Side-chain swaps in a minibinder against a Crp/Fnr family regulator

The target, a Crp/Fnr family transcriptional regulator from Actinomycetota, is represented by this sequence: MATLTPLSARQSNGSTEQGRPALSRLDLFDGIPRRDLDLLDARLPLIRWPREADAPAALTRGDHLYIVRQGRIALSDVTPQGQEVTTTIVEPGAVYSSLGLEQAAPAIALEASAVTPLPVHAIEALVTRYPRFGVNLAVALTGRLANLRQTVGIVSEMRVEDRLRRRLHQIAEQIGTAAPEGVRIGLDLTHAQWASLIGASREAVTTAFGKLRAASEVEMEGRSITIPWAAMNAADAPPAALAS

The starting design is a helical minibinder of 93 residues: MTNEELKELLERVKEGSPLAFKEFVRVLFRASVRFMSNEGEDTPERRQAKEQLKIMLKFIREHMNEEIKEGESAGGFLRNSGEFLEELEKLVA

Here is the predicted structure of the unmutated complex.
Amino acid sequence: MATLTPLSARQSNGSTEQGRPALSRLDLFDGIPRRDLDLLDARLPLIRWPREADAPAALTRGDHLYIVRQGRIALSDVTPQGQEVTTTIVEPGAVYSSLGLEQAAPAIALEASAVTPLPVHAIEALVTRYPRFGVNLAVALTGRLANLRQTVGIVSEMRVEDRLRRRLHQIAEQIGTAAPEGVRIGLDLTHAQWASLIGASREAVTTAFGKLRAASEVEMEGRSITIPWAAMNAADAPPAALAS
Amino acid sequence: MTNEELKELLERVKEGSPLAFKEFVRVLFRASVRFMSNEGEDTPERRQAKEQLKIMLKFIREHMNEEIKEGESAGGFLRNSGEFLEELEKLVA
């Protein structure tokens, strides 16, 4: 009947009973029969990760794909001097990978989260049984590469305010809420967390926000940030991440 | 993006492709920015954005209206912006 039978109906079928979001809601499993996904889900762990906690041990291992089913996970890398730099924020429905690595990248939950680890042998079995899963995985990992390219572009900016502007616009596109006055960013982040996102000191971030506010490029009320429509002009340029 | 490419994208969205849906949300966001950020101007960029918004908002009304009004779709911008999309429809009319 309707090929657009709502994604919400599909999503709500699997998410409500124990707070476990259904695998059928995830692009990664597109094209796999719902019955098979339900059986798979019954055998997969769902690991809870409290807000701002260190990663549970089950989520630190190498040679895994980690499926974010609820919440938001910030992935980081560490410089030789020990400084953490956040490389990406993984949304529900997205994945991050430690395939080919001895351990997962450092990560922290930005809010209460739920993640399913999928070991490499399960991935091999899924690709064998459902070749479509291999295509879906390649597409998902290409999305990770696009995010990394955007981060390279951001940290390549000489001025901290330019890094902040670029990251704000990236996040607004990903998770912003449109309003008549502009795009509101729905993340409640400290200046220390913003510093990690753009590879700068907390003090430099505070100064950069001041510069953007003075130029009317952001409007701030506490930690609530809105980018006026007039300031969104950088969104017209092709992002490097989308030019793969 | 050409209007032909947009129509092809919408057909894939009608077919239920989650990847097409994510791309549609991005295209909707970018067209909204182009239209809203050039307020008061009569440029080819704004005219194209206006036309593409009309196509997309009509598609949403005809095929996805319940999801937009309730904010149930998987796309963050589309999920979070239903009231704004109603206002945008008036502005591009």

The site initially centres on target residues Ala172 to Val183 and a helix bearing Trp229 and Met232. From the binder's second helix, Phe29, Val33 and Met36 cover this largely nonpolar surface, Arg30 forms a salt bridge with target Glu173, and Leu19 reaches target Val139. The binder's fifth helix lays Phe77, Asn80, Ser81 and Phe84 along target Thr177 to Pro180. All structures and binding outcomes here are computed, and none is measured. Each mutant is made from, and compared with, the best design so far, called the reference.

The first mutant is G71N+N80D. Binder Gly71 lies in a loop with no lasting target contact, and Asn80 rests against target Thr177. On assessment, the mutant is predicted to outperform the starting design, and it becomes the reference. The binder repositions, with Asn71 grazing target Arg25, Asp80 staying on Thr177, and binder Ser37 gaining a hydrogen bond to target Asn233. The benefit may come from the new placement, but neither swap can be credited alone.

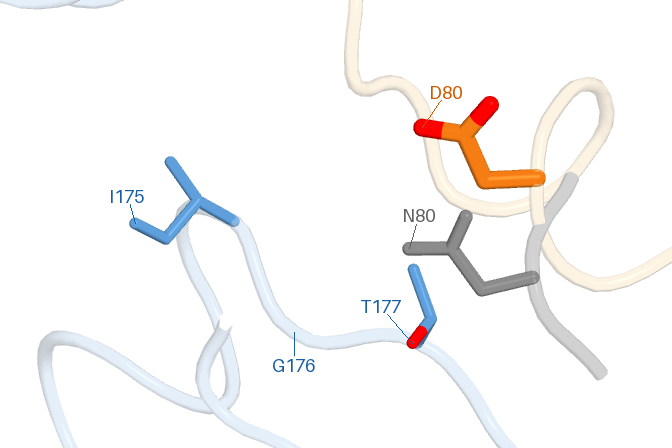
N80D beside target Ile175, Gly176 and Thr177, with the old side chain gray, the new one orange and target residues blue. The close-ups each come from a single predicted structure, whose polar contacts are dashed; some don't hold up in repeat predictions, and the text doesn't count them.

In R26Y+F84Y, tyrosines replace binder Arg26, which only brushes target Glu173, and Phe84, which sits against target Ala178, Ala179, Pro180 and Trp229. This mutant is expected to bind far more weakly than the reference. Both tyrosines keep their predecessors' partners, while the binder moves and its Arg30 gains a salt bridge to target Asp236. The contacts do not explain the loss, though a hydroxyl may be costly in the nonpolar surroundings of position 84.

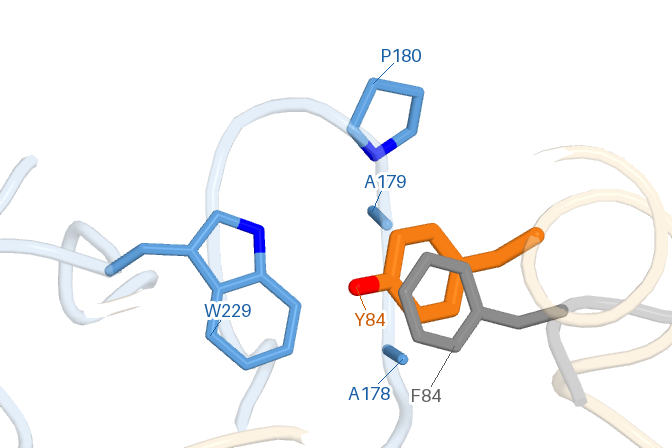
F84Y among target Ala178, Ala179, Pro180 and Trp229.

E70I+F84L changes the same phenylalanine together with Glu70, in the binder's fourth helix, whose backbone hydrogen-bonds to target Arg25. If these swaps are applied, predicted binding falls steeply. The mutant cannot be placed reliably on the target, so there are no new contacts to interpret, and either swap could be responsible.

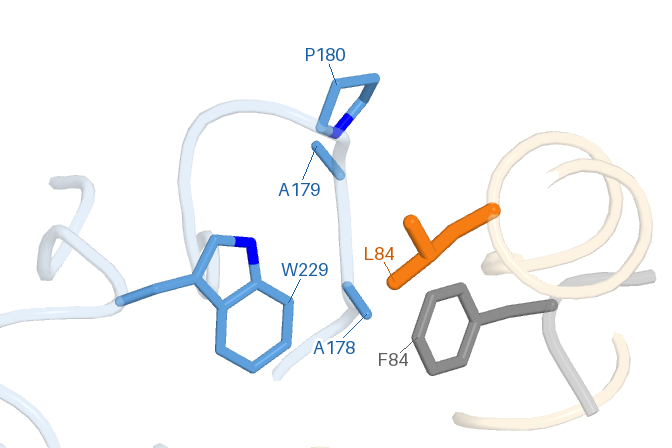
F84L with target Ala178, Ala179, Pro180 and Trp229.

F29L+S73E alters binder Phe29, which nestles among target Ala172, Glu173, Val183 and Met232, and binder Ser73, a fifth-helix residue that skims target Arg25, Pro92 and Gly93. As modelled, the mutant underperforms the reference. In an altered pose, Leu29 makes only glancing contacts, Glu73 has no stable partner, and binder Phe77 leaves target Ala178. Leucine is probably too small to replace the ring, although the glutamate may also contribute.

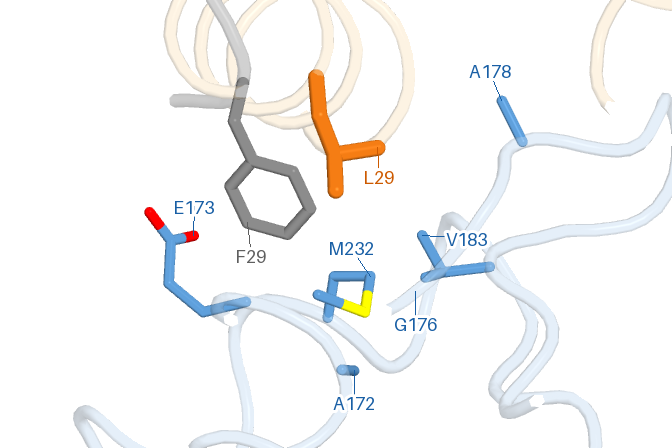
F29L near target Ala172, Glu173, Val183 and Met232.

F84H is a single swap of the binder ring that meets target Ala178, Ala179, Pro180 and Trp229. The mutant is expected to show weaker binding than the reference. His84 keeps the alanines and tryptophan but loses Pro180, and as the binder resettles, its Ser37 gives up the hydrogen bond to target Asn233 while its Ser73 gains one to the backbone of target Arg25. A smaller, more polar ring seems a poorer match for this hydrophobic patch.

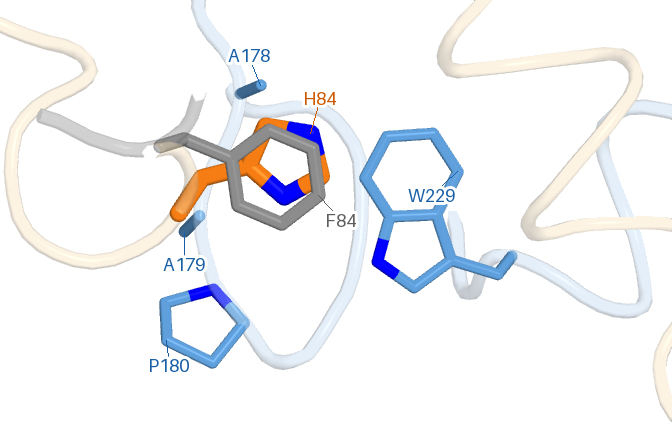
F84H alongside target Ala178, Ala179, Pro180 and Trp229.

L19M concerns binder Leu19, which in the current reference no longer has a persistent target contact. If it is applied, computed binding goes up, and the swap is carried forward. The binder adjusts its position, and Met19 lies against Asp27 in a target loop. Methionine is longer and more flexible than leucine, which plausibly lets it settle on a surface that the branched side chain misses.

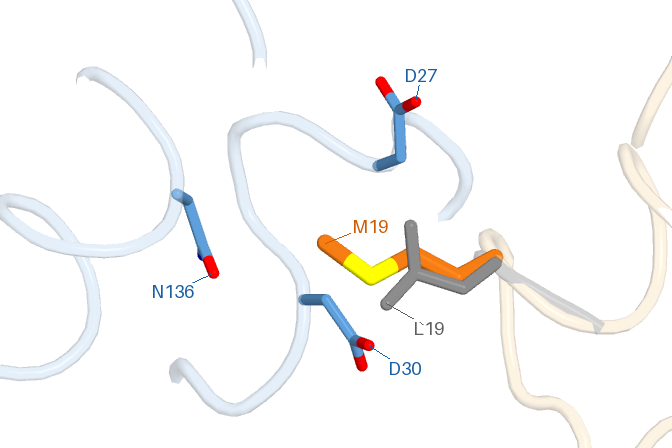
L19M with target Asp27, Asp30 and Asn136, the old binder being superimposed on the new pose.

S73V+E87M changes both ends of the binder's fifth-helix contact surface. Ser73 now lightly touches target Gly19, Arg20, Pro21 and Pro92, while Glu87 has no regular partner. The mutant is predicted to outperform the reference and takes its place. Val73 meets target Leu26 and Met87 meets target Pro180; binder Glu83 also reaches that proline, and binder Met19 adds target Asn136. Both swaps bring nonpolar side chains to nonpolar partners, a likely source of the gain, though their shares are unknown.

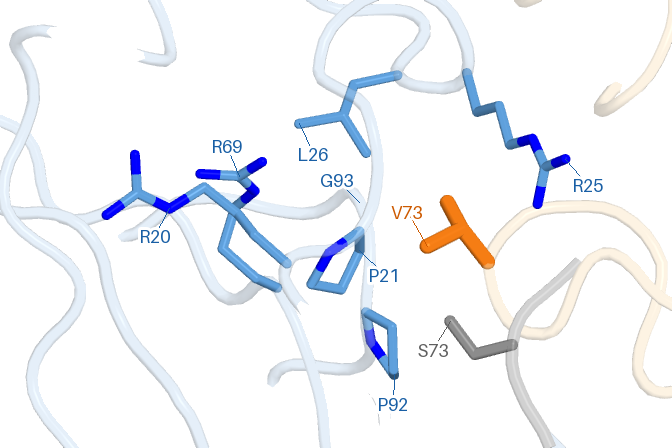
S73V amid target Arg20, Pro21, Arg25, Leu26 and Pro92.

R30Q+M87W replaces binder Arg30, salt-bridged to target Glu173, and Met87, seated on target Pro180. Weaker binding than the reference is expected. Gln30 holds Glu173 through a hydrogen bond, Trp87 finds no lasting contact, and a salt bridge from binder Glu67 to target Arg25 disappears. A neutral amide probably recovers only part of the charge attraction, and the bulky indole may fit poorly beside the proline.

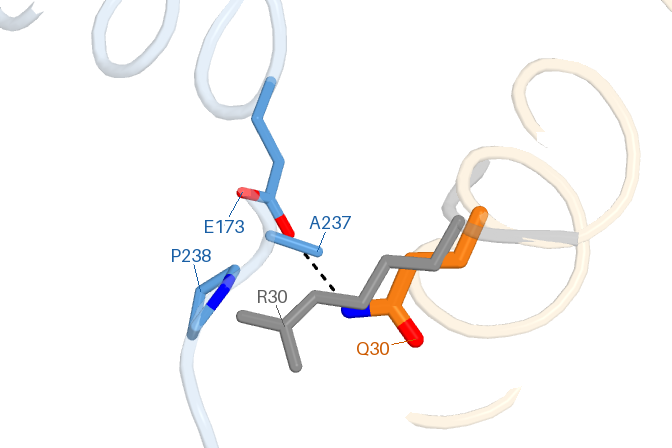
R30Q near target Glu173, Ala237 and Pro238.

R30D+F84H again changes the binder's partner for target Glu173, along with Phe84, which in this reference contacts target Ala178, Ala179 and Trp229. With both swaps applied, predicted binding drops sharply. No dependable bound arrangement emerges. An aspartate facing Glu173 would turn attraction into repulsion, which may compound the cost already seen for histidine alone.

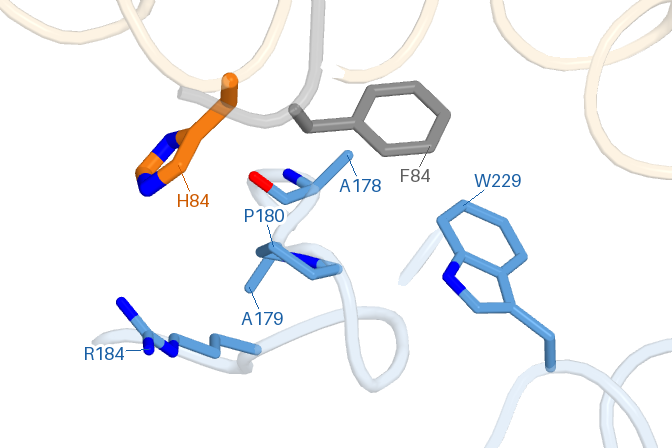
F84H with target Ala178, Ala179, Pro180, Arg184 and Trp229, the mutant being overlaid on the earlier design's pose.

M19L+V73S restores two starting residues. Binder Met19 lies against target Asp27, Asp30 and Asn136 and hydrogen-bonds to Asp30 through its backbone, while binder Val73 covers target Leu26. In the prediction, the mutant underperforms the reference. Leu19 makes no sustained contact, Ser73 merely grazes target Arg25 and Pro92, and the displaced binder loses contacts from its Ser17 and Pro18 to the target's Arg25 to Asp30 stretch. The replaced pair therefore appears to help seat other residues too.

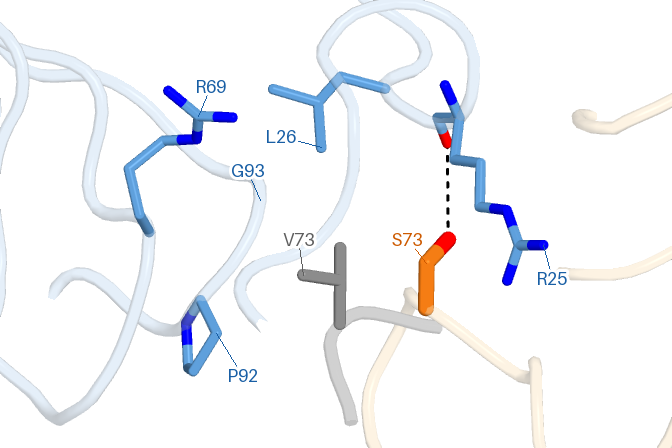
V73S beside target Arg25, Leu26, Arg69, Pro92 and Gly93.

F84W+M87V enlarges the binder ring that faces target Ala178, Ala179 and Trp229 and shortens the side chain on target Pro180. The mutant is expected to bind more weakly than the reference. Trp84 retains the ring's partners and adds Pro180, whereas Val87 loses steady contact. Valine may be too short or tryptophan too large, and the pair cannot distinguish these explanations.

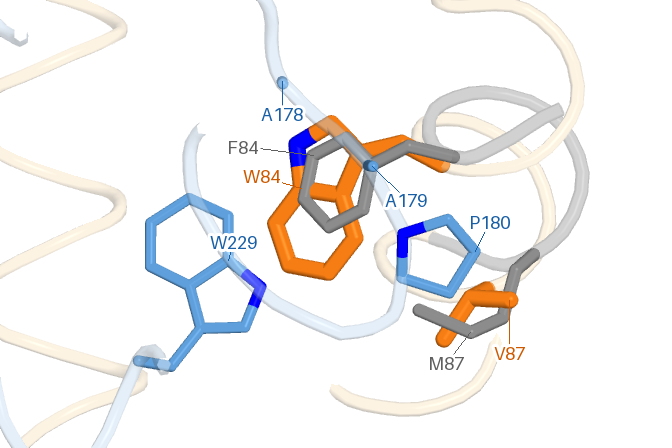
F84W+M87V with target Ala178, Ala179, Pro180 and Trp229.

V73F+F84L introduces a ring where binder Val73 touches target Leu26 and removes the one beside target Ala178, Ala179 and Trp229. If both swaps are made, modelled binding goes down by a large margin. Phe73 spreads over target Pro21, Leu26, Pro92 and Gly93, and Leu84 keeps the old partners, but binder Phe77 and Ser81 lose their packing against target Thr177 and Ala178, respectively. Broader contact at one spot apparently cannot offset loosening along the helix.

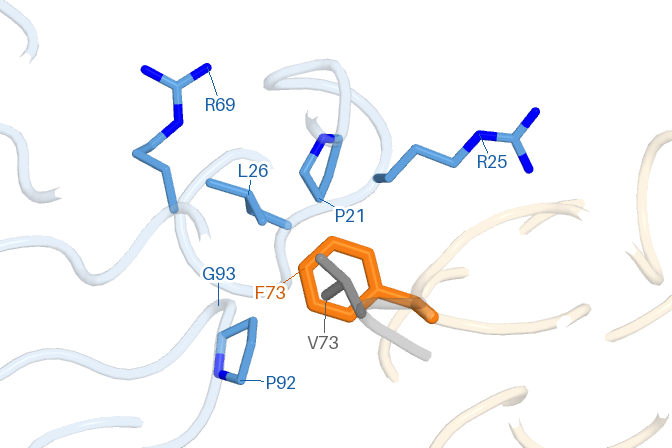
V73F among target Pro21, Arg25, Leu26, Pro92 and Gly93.

F84L alone isolates the change to the binder side chain facing target Ala178, Ala179 and Trp229. The mutant is computed to fall far short of the reference. Leu84 still touches these residues, and binder Ser32 gains contact with Trp229. However, binder Phe77 and Asp80 part from target Thr177, and binder Ser81 loses its hydrogen bond to the backbone of target Ala178. The flat phenyl ring probably helps seat the fifth helix, and its loss could suffice to explain both earlier mutants containing F84L.

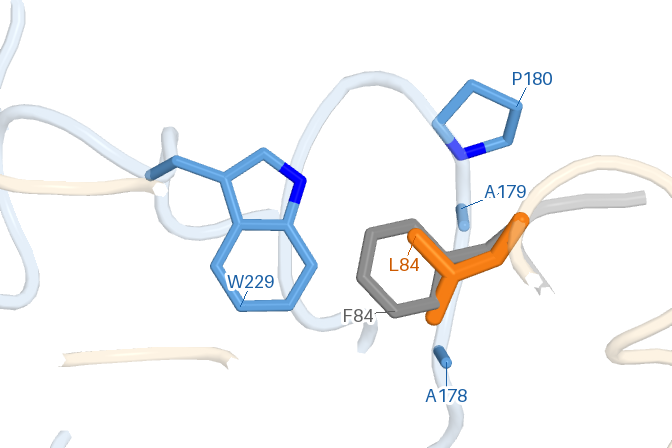
F84L next to target Ala178, Ala179, Pro180 and Trp229.

M87L exchanges the binder methionine on target Pro180 for a branched residue of similar bulk. The mutant is expected to bind on par with the reference, which keeps Met87. Leu87 maintains the proline contact, and binder Asn38 gains a hydrogen bond to target Asn233. The position seems to need nonpolar bulk with enough reach, without any particular requirement for sulfur.

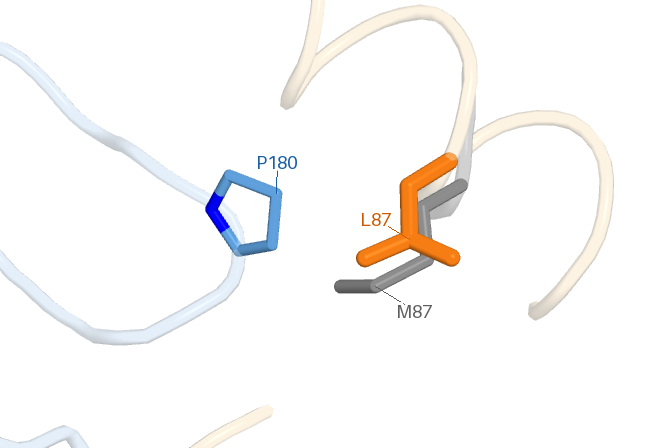
M87L beside target Pro180.

M19R+S32M alters two residues of the binder's second helix: Met19, against target Asp27, Asp30 and Asn136, and Ser32, at the fringe of target Trp229. When these swaps are applied, predicted binding goes down. In a changed pose, Met32 contacts target Ala178 and Trp229, but Arg19 only brushes target Asp27 and Val139, and binder Ser17 loses its hydrogen bond to target Asp30. Arginine forms no salt bridge despite the nearby aspartates, suggesting that fit matters more than charge here, although Met32 may share the blame.

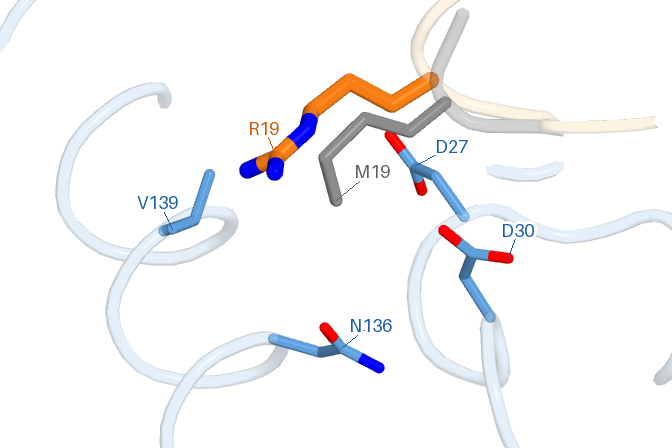
M19R near target Asp27, Asp30, Asn136 and Val139.

P18I+M87Q replaces Pro18, which opens the binder's second helix against target Arg25, Leu26 and Asp30, and Met87, on target Pro180. The mutant is predicted to underperform the reference greatly. Ile18 keeps those partners, adding target Asp27 and a backbone hydrogen bond to Asp30, and Gln87 still reaches Pro180. Yet binder Met19 loses its packing against both aspartates, and binder Glu67 loses its salt bridge to Arg25. Proline's rigidity may organize this end of the helix, and polar glutamine may suit Pro180 less well.

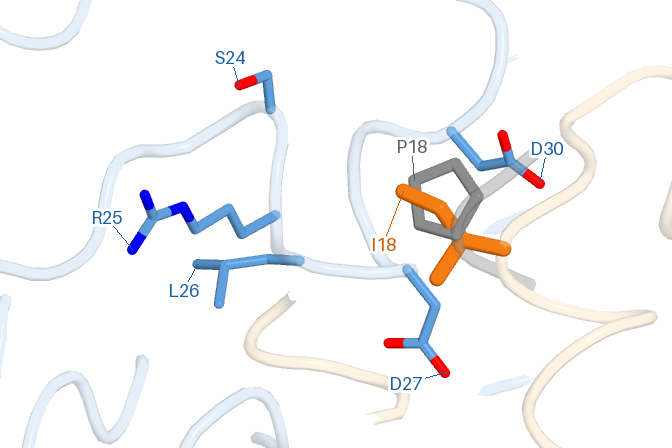
P18I with target Ser24, Arg25, Leu26, Asp27 and Asp30.

The best design overall carries L19M+G71N+S73V+N80D+E87M. It has a confidently modelled interface and is predicted to bind far better than the starting design. Its sequence is: MTNEELKELLERVKEGSPMAFKEFVRVLFRASVRFMSNEGEDTPERRQAKEQLKIMLKFIREHMNEEIKENEVAGGFLRDSGEFLEMLEKLVA

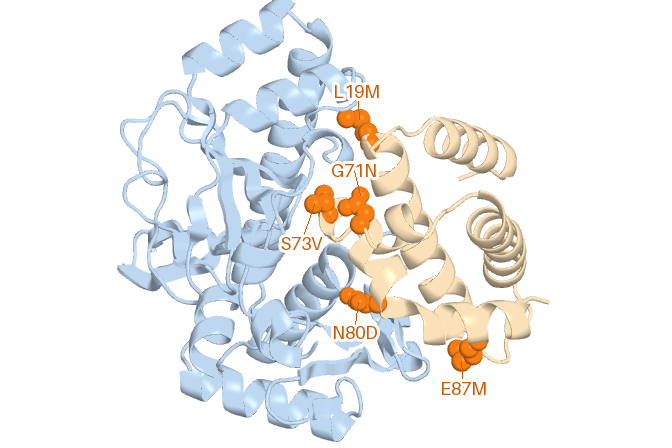
The whole final complex, with the target pale blue, the binder pale orange and side chains that differ from the start as orange spheres.

The predictions favor a binder that joins two regions of this target. In the first, binder Phe84 sits against target Ala178, Ala179 and Trp229, while binder Phe77, Asp80 and Ser81 follow target Thr177 and Ala178. Phenylalanine at position 84 is the best-supported preference: histidine alone lowers predicted binding, leucine lowers it greatly, and tyrosine and tryptophan appear only in losing pairs. A medium-sized hydrophobic residue at binder position 87, methionine or leucine, suits target Pro180. Paired swaps more tentatively support keeping a ring at binder position 29 and a positive charge at position 30, opposite target Glu173.

In the second region, target Arg25 to Asp30, the predictions favor flexible methionine over leucine at binder position 19. On the evidence of paired swaps, they also favor proline at 18 and a small nonpolar residue at 73, while Asn71 and Asp80 are supported only together. They argue against an acid facing target Glu173, arginine at binder position 19, and short, very bulky or polar side chains at 87, again on paired evidence. More generally, they disfavor swaps that gain local contacts while loosening others along the interface.